# Designing a nanobody against CutA

The target is CutA, the periplasmic divalent cation tolerance protein, and the binder is a nanobody of 126 residues.

Target sequence: MSFIAVYVTHPSNEEAKKICDILLNKKLIACYNLFPVENAYWWNGNIENSSETVSILKTAKWNWGKLKNEIKVIHSYKIPCIMKIEVEANEEYESWINETII

Starting nanobody: QVQLVESGGGLVQAGGSLRLSCAASGRTSGIFIMGWFRQAQGKEREFVATIVLILGVTYYTNSVKGRFTISRDDATNTVYLQMNSLKPEDTAIYYCAAGEKGFGPRYYDAREYAYWGQGTQVTVSS

Predicted starting complex, target first:
Amino acid sequence: MSFIAVYVTHPSNEEAKKICDILLNKKLIACYNLFPVENAYWWNGNIENSSETVSILKTAKWNWGKLKNEIKVIHSYKIPCIMKIEVEANEEYESWINETII
Amino acid sequence: QVQLVESGGGLVQAGGSLRLSCAASGRTSGIFIMGWFRQAQGKEREFVATIVLILGVTYYTNSVKGRFTISRDDATNTVYLQMNSLKPEDTAIYYCAAGEKGFGPRYYDAREYAYWGQGTQVTVSS
């Protein structure tokens, strides 16, 4: 049974870890990965560059609504990037994700 | 409709310590970050430190890292700035600031903060 990976950007590694640990402790996700990124974006008519941290959150498809809403509450951005990606993986890993979060 | 009241400023000798307090009152439910800016005479207001209230994550300007610590008391809507190993260059009016959620990693930018205290003077003598 497939699952979803949810891509979220954060202003720092520390905020990303805090958010991801909250989500993990609530069983809203089975696991997460963090990695730093360099980014560029439009702001006030200019292109700005900065550093952010991306989290990849892995959870069941049925958890999308609750997960998205919880992230919106605790995230420091007014409009955070929260992207859902449907994922197919090896069957044992799919089973583990879905069983872990019940 | 948020009021910020600073306290704890004063005169201290170089190498000494002070602890600033900032109490928030009024309609605080929308406040997401609280922090400190400072303004030395004749200079622009500069970012010092901020804390993300829900997450407890802190940010500091480079010149105060390792010397200053920002913290909060959830029960009283109060943030503190513990200032150790003070230098004459730390002399400034210190302003408490509070903001709602921002639109990116811009916690150092004063324009992200909607509410400001009146300021408290910190003077570090040599």

Numbering runs sequentially along each chain and follows no antibody scheme. The site on CutA includes a helix bearing E14, E15, K18, I19 and I22, with P11 and S12 just before it. It also takes in the helix end K72 to I74, the loop H75 to I79, and strand residues such as Y41, W43, E48 and E52.

All structures and binding outcomes here are computed predictions, not measurements. Each step mutates the template, meaning the best design so far, and is compared with it. Mutations are always in the nanobody, and the partners they touch belong to the target.

## Step 1: Y59G and F103W

In CDR2, Y59 lies against the target's S12 and E15 and hydrogen-bonds to both. In CDR3, F103 rests on W43, K78 and I79. Is this pair of mutations bad news for predicted binding?

Result: Yes, very bad news. No reliable bound arrangement emerges. Glycine removes a hydrogen-bonding side chain and tryptophan adds bulk, but their effects cannot be separated.

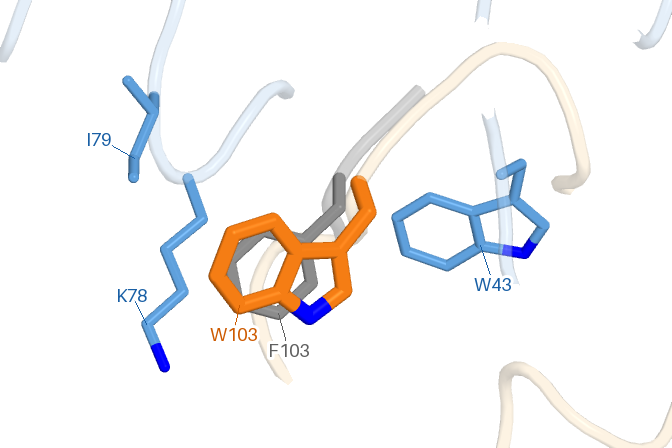
F103W is shown beside target W43, K78 and I79, with the old side chain gray, the new one orange and the target's residues blue. Dashes in these pictures mark polar contacts in a single prediction; only those that persist from model to model count as bonds in the text.

## Step 2: L55F and Y59L

L55, in CDR2, leans on the target helix at E15, K18 and I19, while Y59 bonds to S12 and E15. Is CutA expected to be bound less tightly after both change?

Result: Yes, far less tightly. The complex is too uncertain for contacts to be read. Leucine cannot replace tyrosine's hydrogen bonds, though either mutation could be responsible.

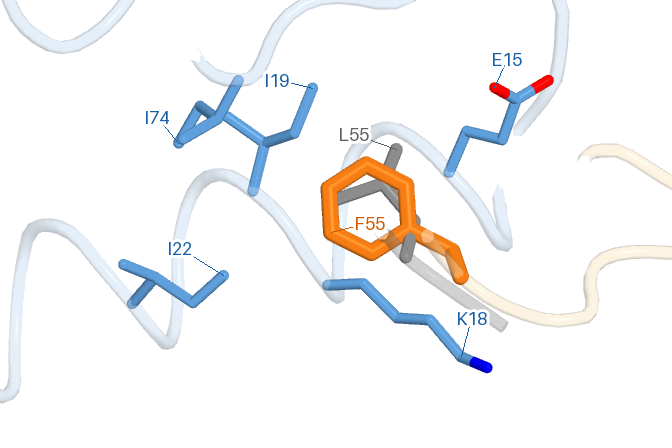
L55F is shown with target E15, K18, I19, I22 and I74.

## Step 3: Y59M

Here a single mutation replaces the tyrosine that holds the target's S12 and E15. Does methionine enhance predicted binding?

Result: No, it reduces it. M59 makes no lasting contact with CutA, probably because a flexible, nonpolar chain offers these polar partners little.

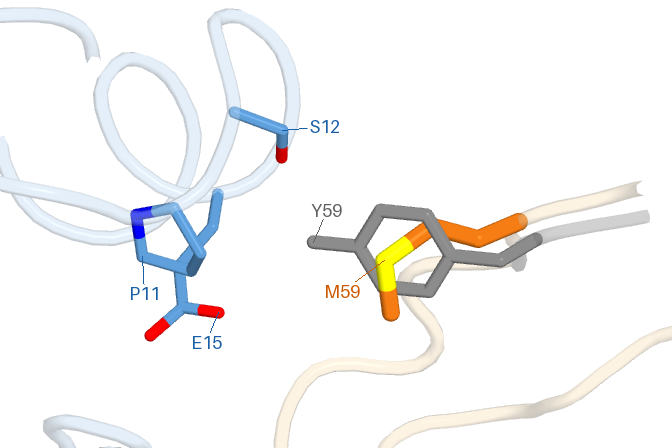
Y59M is shown with target P11, S12 and E15.

## Step 4: F32S

F32, in CDR1, sits against the target's I74, H75 and S76. Is swapping it for serine bad news for modelled binding?

Result: No, it is good news, and F32S enters the template. S32 only grazes S76, and the binder's G102 loses its backbone hydrogen bond to that residue. These losses do not explain the gain, though the large ring may have crowded the site.

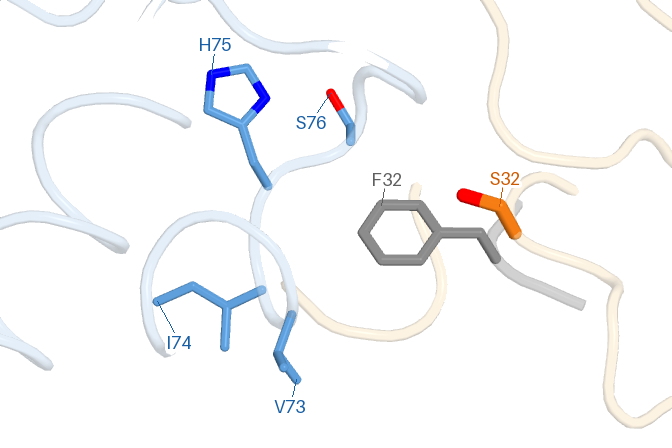
F32S is shown with target V73, I74, H75 and S76.

## Step 5: A114G

A114, in CDR3, has no persistent contact with CutA. Is the target predicted to be bound less tightly with glycine there?

Result: No, about equally tightly, so the template stays. G114 also has no regular partner, and the missing methyl group seems to matter little.

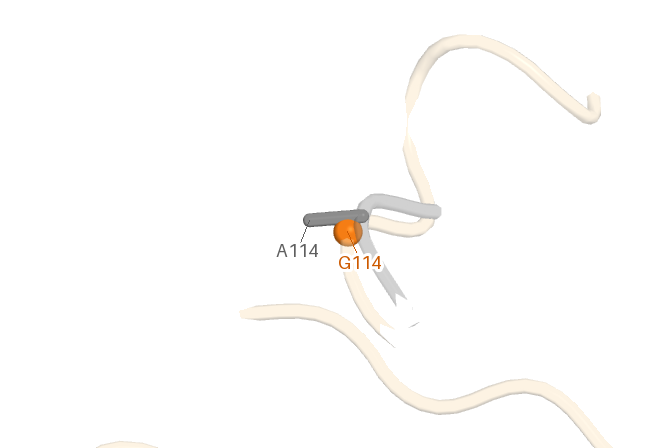
A114G is shown with no target residue close enough to draw.

## Step 6: L55F

In the current template, L55 touches the target's E15 and I19, and its backbone hydrogen-bonds to K18. Does phenylalanine alone enhance computed binding?

Result: No, it weakens it. F55 reaches K18, I19 and I22 but gives up E15 and the hydrogen bond. The larger ring seems to sit differently on the helix, in a way that fits less well.

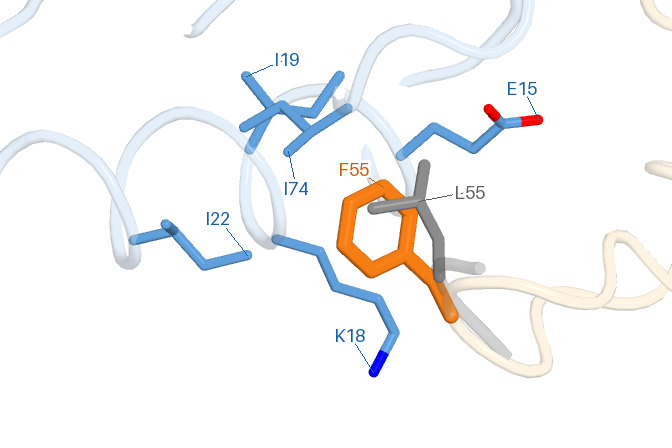
L55F is shown near target E15, K18, I19, I22 and I74.

## Step 7: Y59K

Lysine puts a positive charge where tyrosine bonds to the target's S12 and negatively charged E15. Is that bad news for predicted binding?

Result: Yes, and by a wide margin. K59 keeps only a hydrogen bond to S12 and forms no salt bridge with E15, although the binder's L55 gains contact with K18. Opposite charge apparently cannot stand in for a well-placed ring.

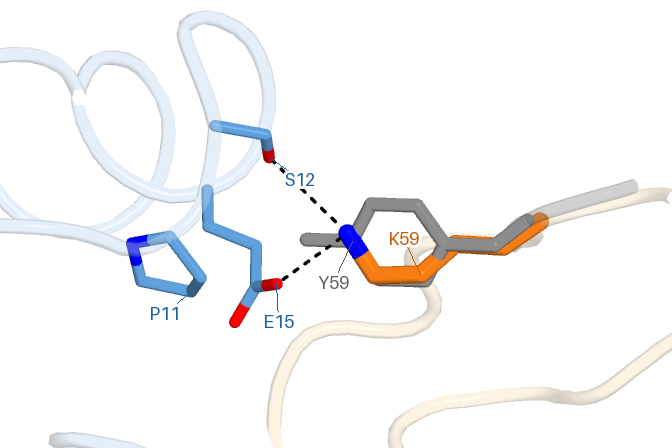
Y59K is shown with target P11, S12 and E15.

## Step 8: L55V and G56L

L55 spans the target's E15 and I19 and bonds to K18, which the neighbouring G56 just brushes. Is CutA expected to be held less tightly after these mutations?

Result: Yes, less tightly. V55 keeps the backbone bond and leans on K18 but loses E15 and I19, while L56 still only brushes K18. The binder's V52 picks up E15. Valine may be too short, though G56L could also contribute.

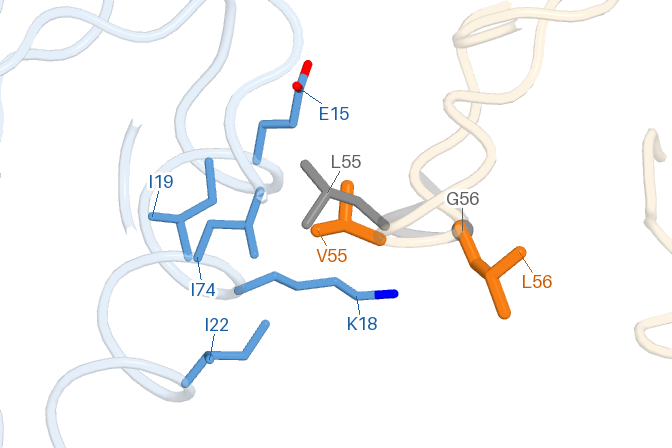
L55V and G56L are shown with target E15, K18, I19, I22 and I74.

## Step 9: V57K and Y59S

V57, in CDR2, nestles against the target's E14, E15 and K18, next to Y59 on S12 and E15. Does this variant enhance modelled binding?

Result: No, it reduces it sharply, and no dependable placement is found. Serine probably lacks tyrosine's reach, and lysine might be repelled by the target's K18, but neither effect is isolated.

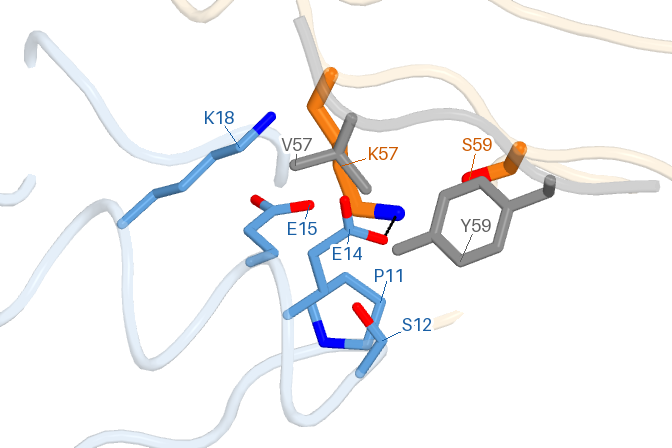
V57K and Y59S are shown with target P11, S12, E14, E15 and K18.

## Step 10: V52Y

V52, in CDR2, makes only glancing contact with the target's E15 and S76. Is a much larger tyrosine bad news for predicted binding?

Result: No, it is neither good nor bad, and the template stays. Y52 lies along I74, H75 and S76 and hydrogen-bonds to the backbone of the first two. The binder's Y59 no longer presses against E15, which may offset those gains.

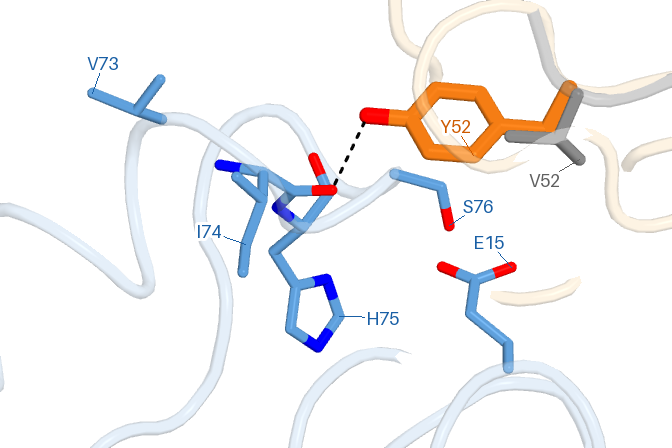
V52Y is shown with target E15, V73, I74, H75 and S76.

## Step 11: Y59F

This mutation keeps the ring that lies against the target's S12 and E15 and removes its hydroxyl. Is CutA predicted to be bound less tightly?

Result: Yes, less tightly. F59 touches P11 and S12 but loses both hydrogen bonds. New contacts from the binder's V52 to S76 and L55 to I74 do not compensate, suggesting that the ring needs a polar group.

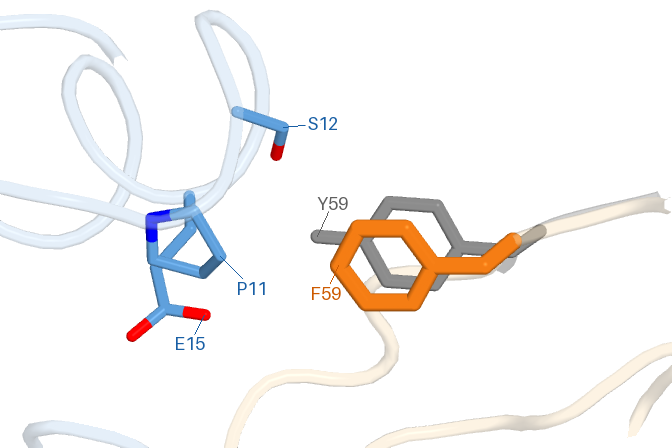
Y59F is shown with target P11, S12 and E15.

## Step 12: L55G and Y59L

L55 covers the target's E15 and I19 and bonds to K18, while Y59 engages S12 and E15. Does changing both enhance computed binding?

Result: No, it reduces it greatly, leaving the binder's position unresolved. Two holds on the same part of CutA are probably lost at once, though their shares are unknown.

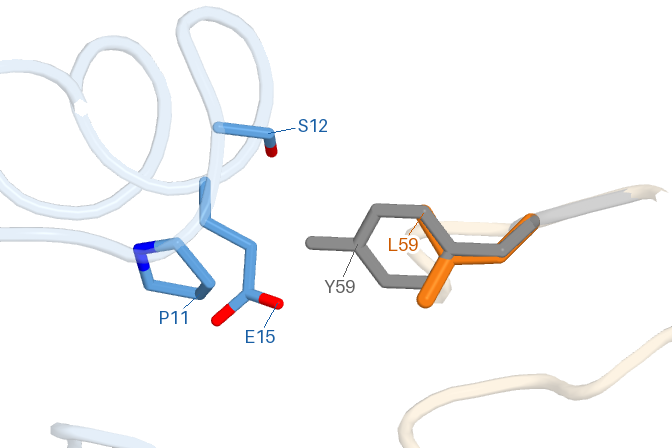
Y59L is shown with target P11, S12 and E15, with the variant laid onto the earlier design's pose.

## Step 13: G56R

G56 lies at the fringe of the interface, just within reach of the target's K18. Is arginine here bad news for modelled binding?

Result: No, it makes little difference, and the template is unchanged. R56 hardly meets K18 either, so there appears to be room for it. The binder's R106 loses its salt bridge with E48 at no evident cost.

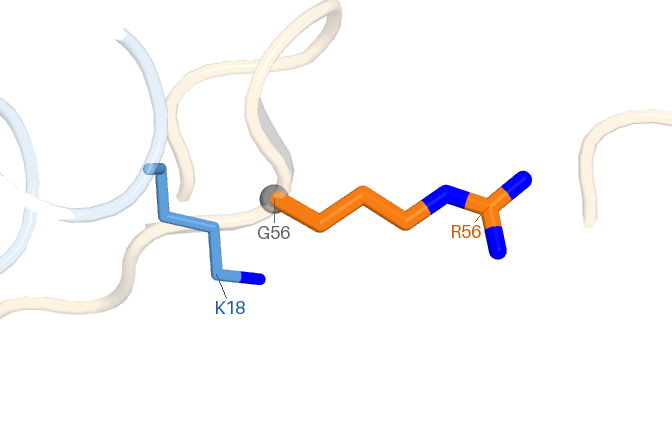
G56R is shown with target K18.

## Step 14: L55P

Proline replaces the leucine that touches the target's E15 and I19 and bonds through its backbone to K18. Is CutA expected to be bound less tightly?

Result: Yes, less tightly. P55 touches E15 and K18 but not I19. The backbone bond passes to the binder's G56, and V52 gains contact with E15. Like phenylalanine and valine, proline fails to span both E15 and I19, which may be leucine's advantage.

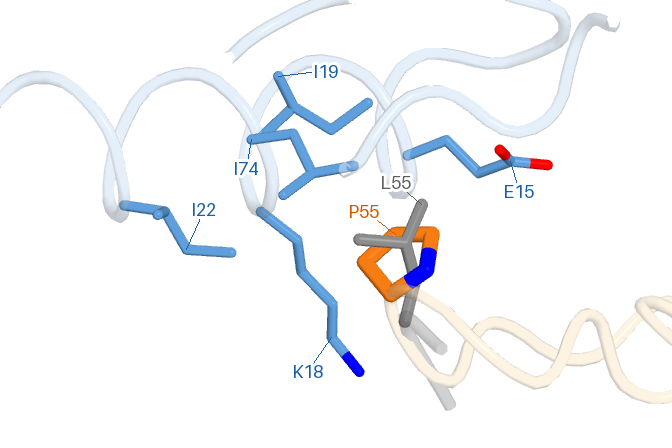
L55P is shown with target E15, K18, I19, I22 and I74.

## Step 15: Y59H

Histidine offers a smaller ring in place of the tyrosine bonded to the target's S12 and E15. Does it enhance predicted binding?

Result: No, binding is essentially unaltered, and the template keeps Y59. H59 rests against E15 and hydrogen-bonds to it. Elsewhere, the binder's I54 gains V73, Y107 gains P11, and L55 trades its bond to K18 for simple contact. A ring that can bond to E15 seems to be what sets tyrosine and histidine apart from the other residues tried.

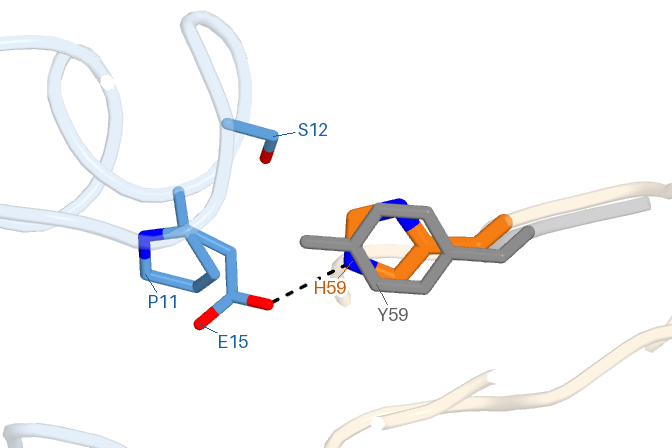
Y59H is shown with target P11, S12 and E15.

## Step 16: I54F and R111S

I54, in CDR2, touches the target's I74, whereas R111, in CDR3, has no stable partner on CutA. Is this pair bad news for computed binding?

Result: No, it is good news, and both mutations join the template. F54 reaches I22 as well as I74, the binder's L55 adds contact with K18, and S111 stays out of the interface. Fuller cover of two hydrophobic residues is a plausible reason, but neither mutation is tested alone.

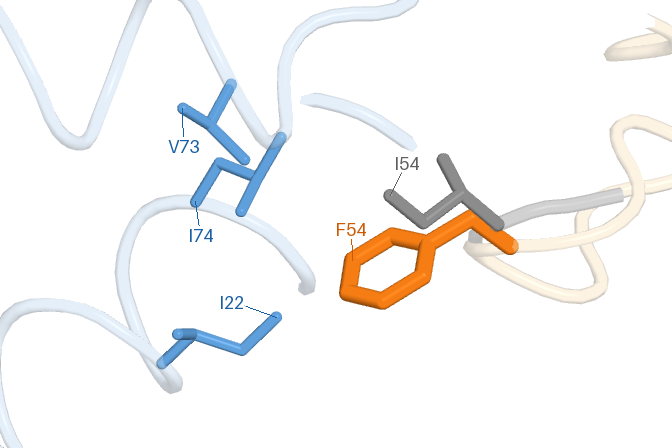
I54F is shown with target I22, V73 and I74.

## Step 17: K101H and P105L

In CDR3, K101 hydrogen-bonds to the target backbone at K72, V73 and H75 and lies along S76, Y77 and K78. P105 fits against P11, E52 and Y77. Is CutA predicted to be bound less tightly after both change?

Result: Yes, much less tightly. H101 still lies along S76 to K78 but bonds only to H75, L105 keeps only P11, and the binder's F103 loses K78 and I79. Lysine's charged tip probably suits the exposed carbonyls at the helix end, and proline may brace CDR3. Either loss could drive the decline.

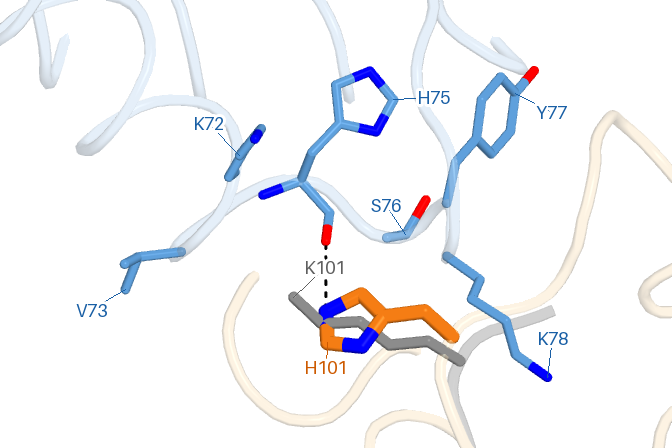
K101H is shown with target K72, V73, H75, S76, Y77 and K78.

## Step 18: F103Y

F103 rests on the target's W43, K78 and I79. Does adding a hydroxyl to its ring enhance modelled binding?

Result: No, it is about the same, so F103 stays. Y103 keeps all the same partners and adds no hydrogen bond, suggesting that the ring does the work.

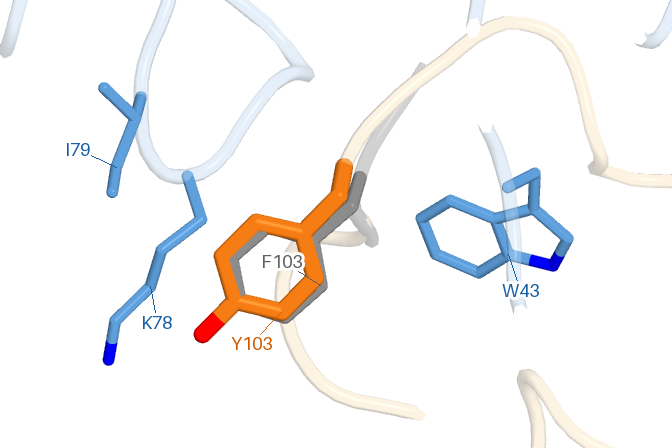
F103Y is shown with target W43, K78 and I79.

## Step 19: G102T

G102, in CDR3, shares a backbone-to-backbone hydrogen bond with the target's K78. Is threonine here bad news for predicted binding?

Result: No, it is good news, and G102T is kept. T102 bonds to the backbones of both S76 and K78, restoring the link lost in step 4, and the binder's R106 gains a hydrogen bond to Y41. Threonine favors extended conformations and may steady CDR3 alongside the target loop.

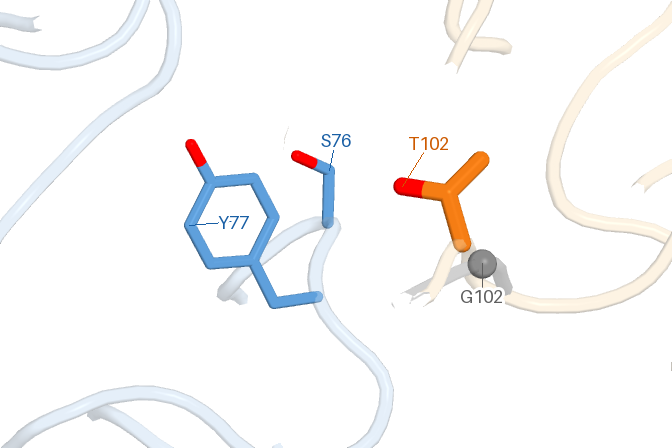
G102T is shown with target S76 and Y77.

## The final design

The best design carries F32S, I54F, G102T and R111S. It is predicted to bind far better than the starting nanobody, with a confidently modelled interface. In this last model, F54 still touches the target's I74 but no longer I22.

Final nanobody: QVQLVESGGGLVQAGGSLRLSCAASGRTSGISIMGWFRQAQGKEREFVATIVLFLGVTYYTNSVKGRFTISRDDATNTVYLQMNSLKPEDTAIYYCAAGEKTFGPRYYDASEYAYWGQGTQVTVSS

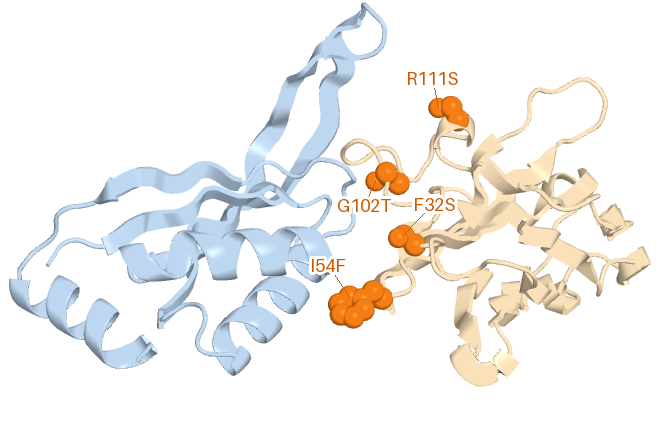
The final complex shows the target in pale blue and the binder in pale orange, with side chains that differ from the start as orange spheres.

## What CutA wants from a binder

In CDR2, the predictions favor a hydrogen-bonding ring at position 59, either tyrosine or histidine, facing the target's E15. They favor leucine at 55, lying across E15, K18 and I19, with the binder's V57 alongside. Phenylalanine at 54 suits the hydrophobic I74, although its benefit is seen only together with R111S.

In CDR3, the favored arrangement has lysine at 101 bonding to the target's helix end, and threonine at 102 pairing with the backbone of S76 and K78. Phenylalanine or tyrosine at 103 covers W43 and K78, proline at 105 meets P11, E52 and Y77, and arginine at 106 reaches Y41 and W43. In CDR1, a small serine at 32 is preferred to phenylalanine.

The predictions argue against nonpolar side chains or lysine at binder position 59, against the replacements tried for L55, and against changing K101 and P105 together. The single mutations at 52, 56 and 114 bring no predicted gain, even where they add contacts.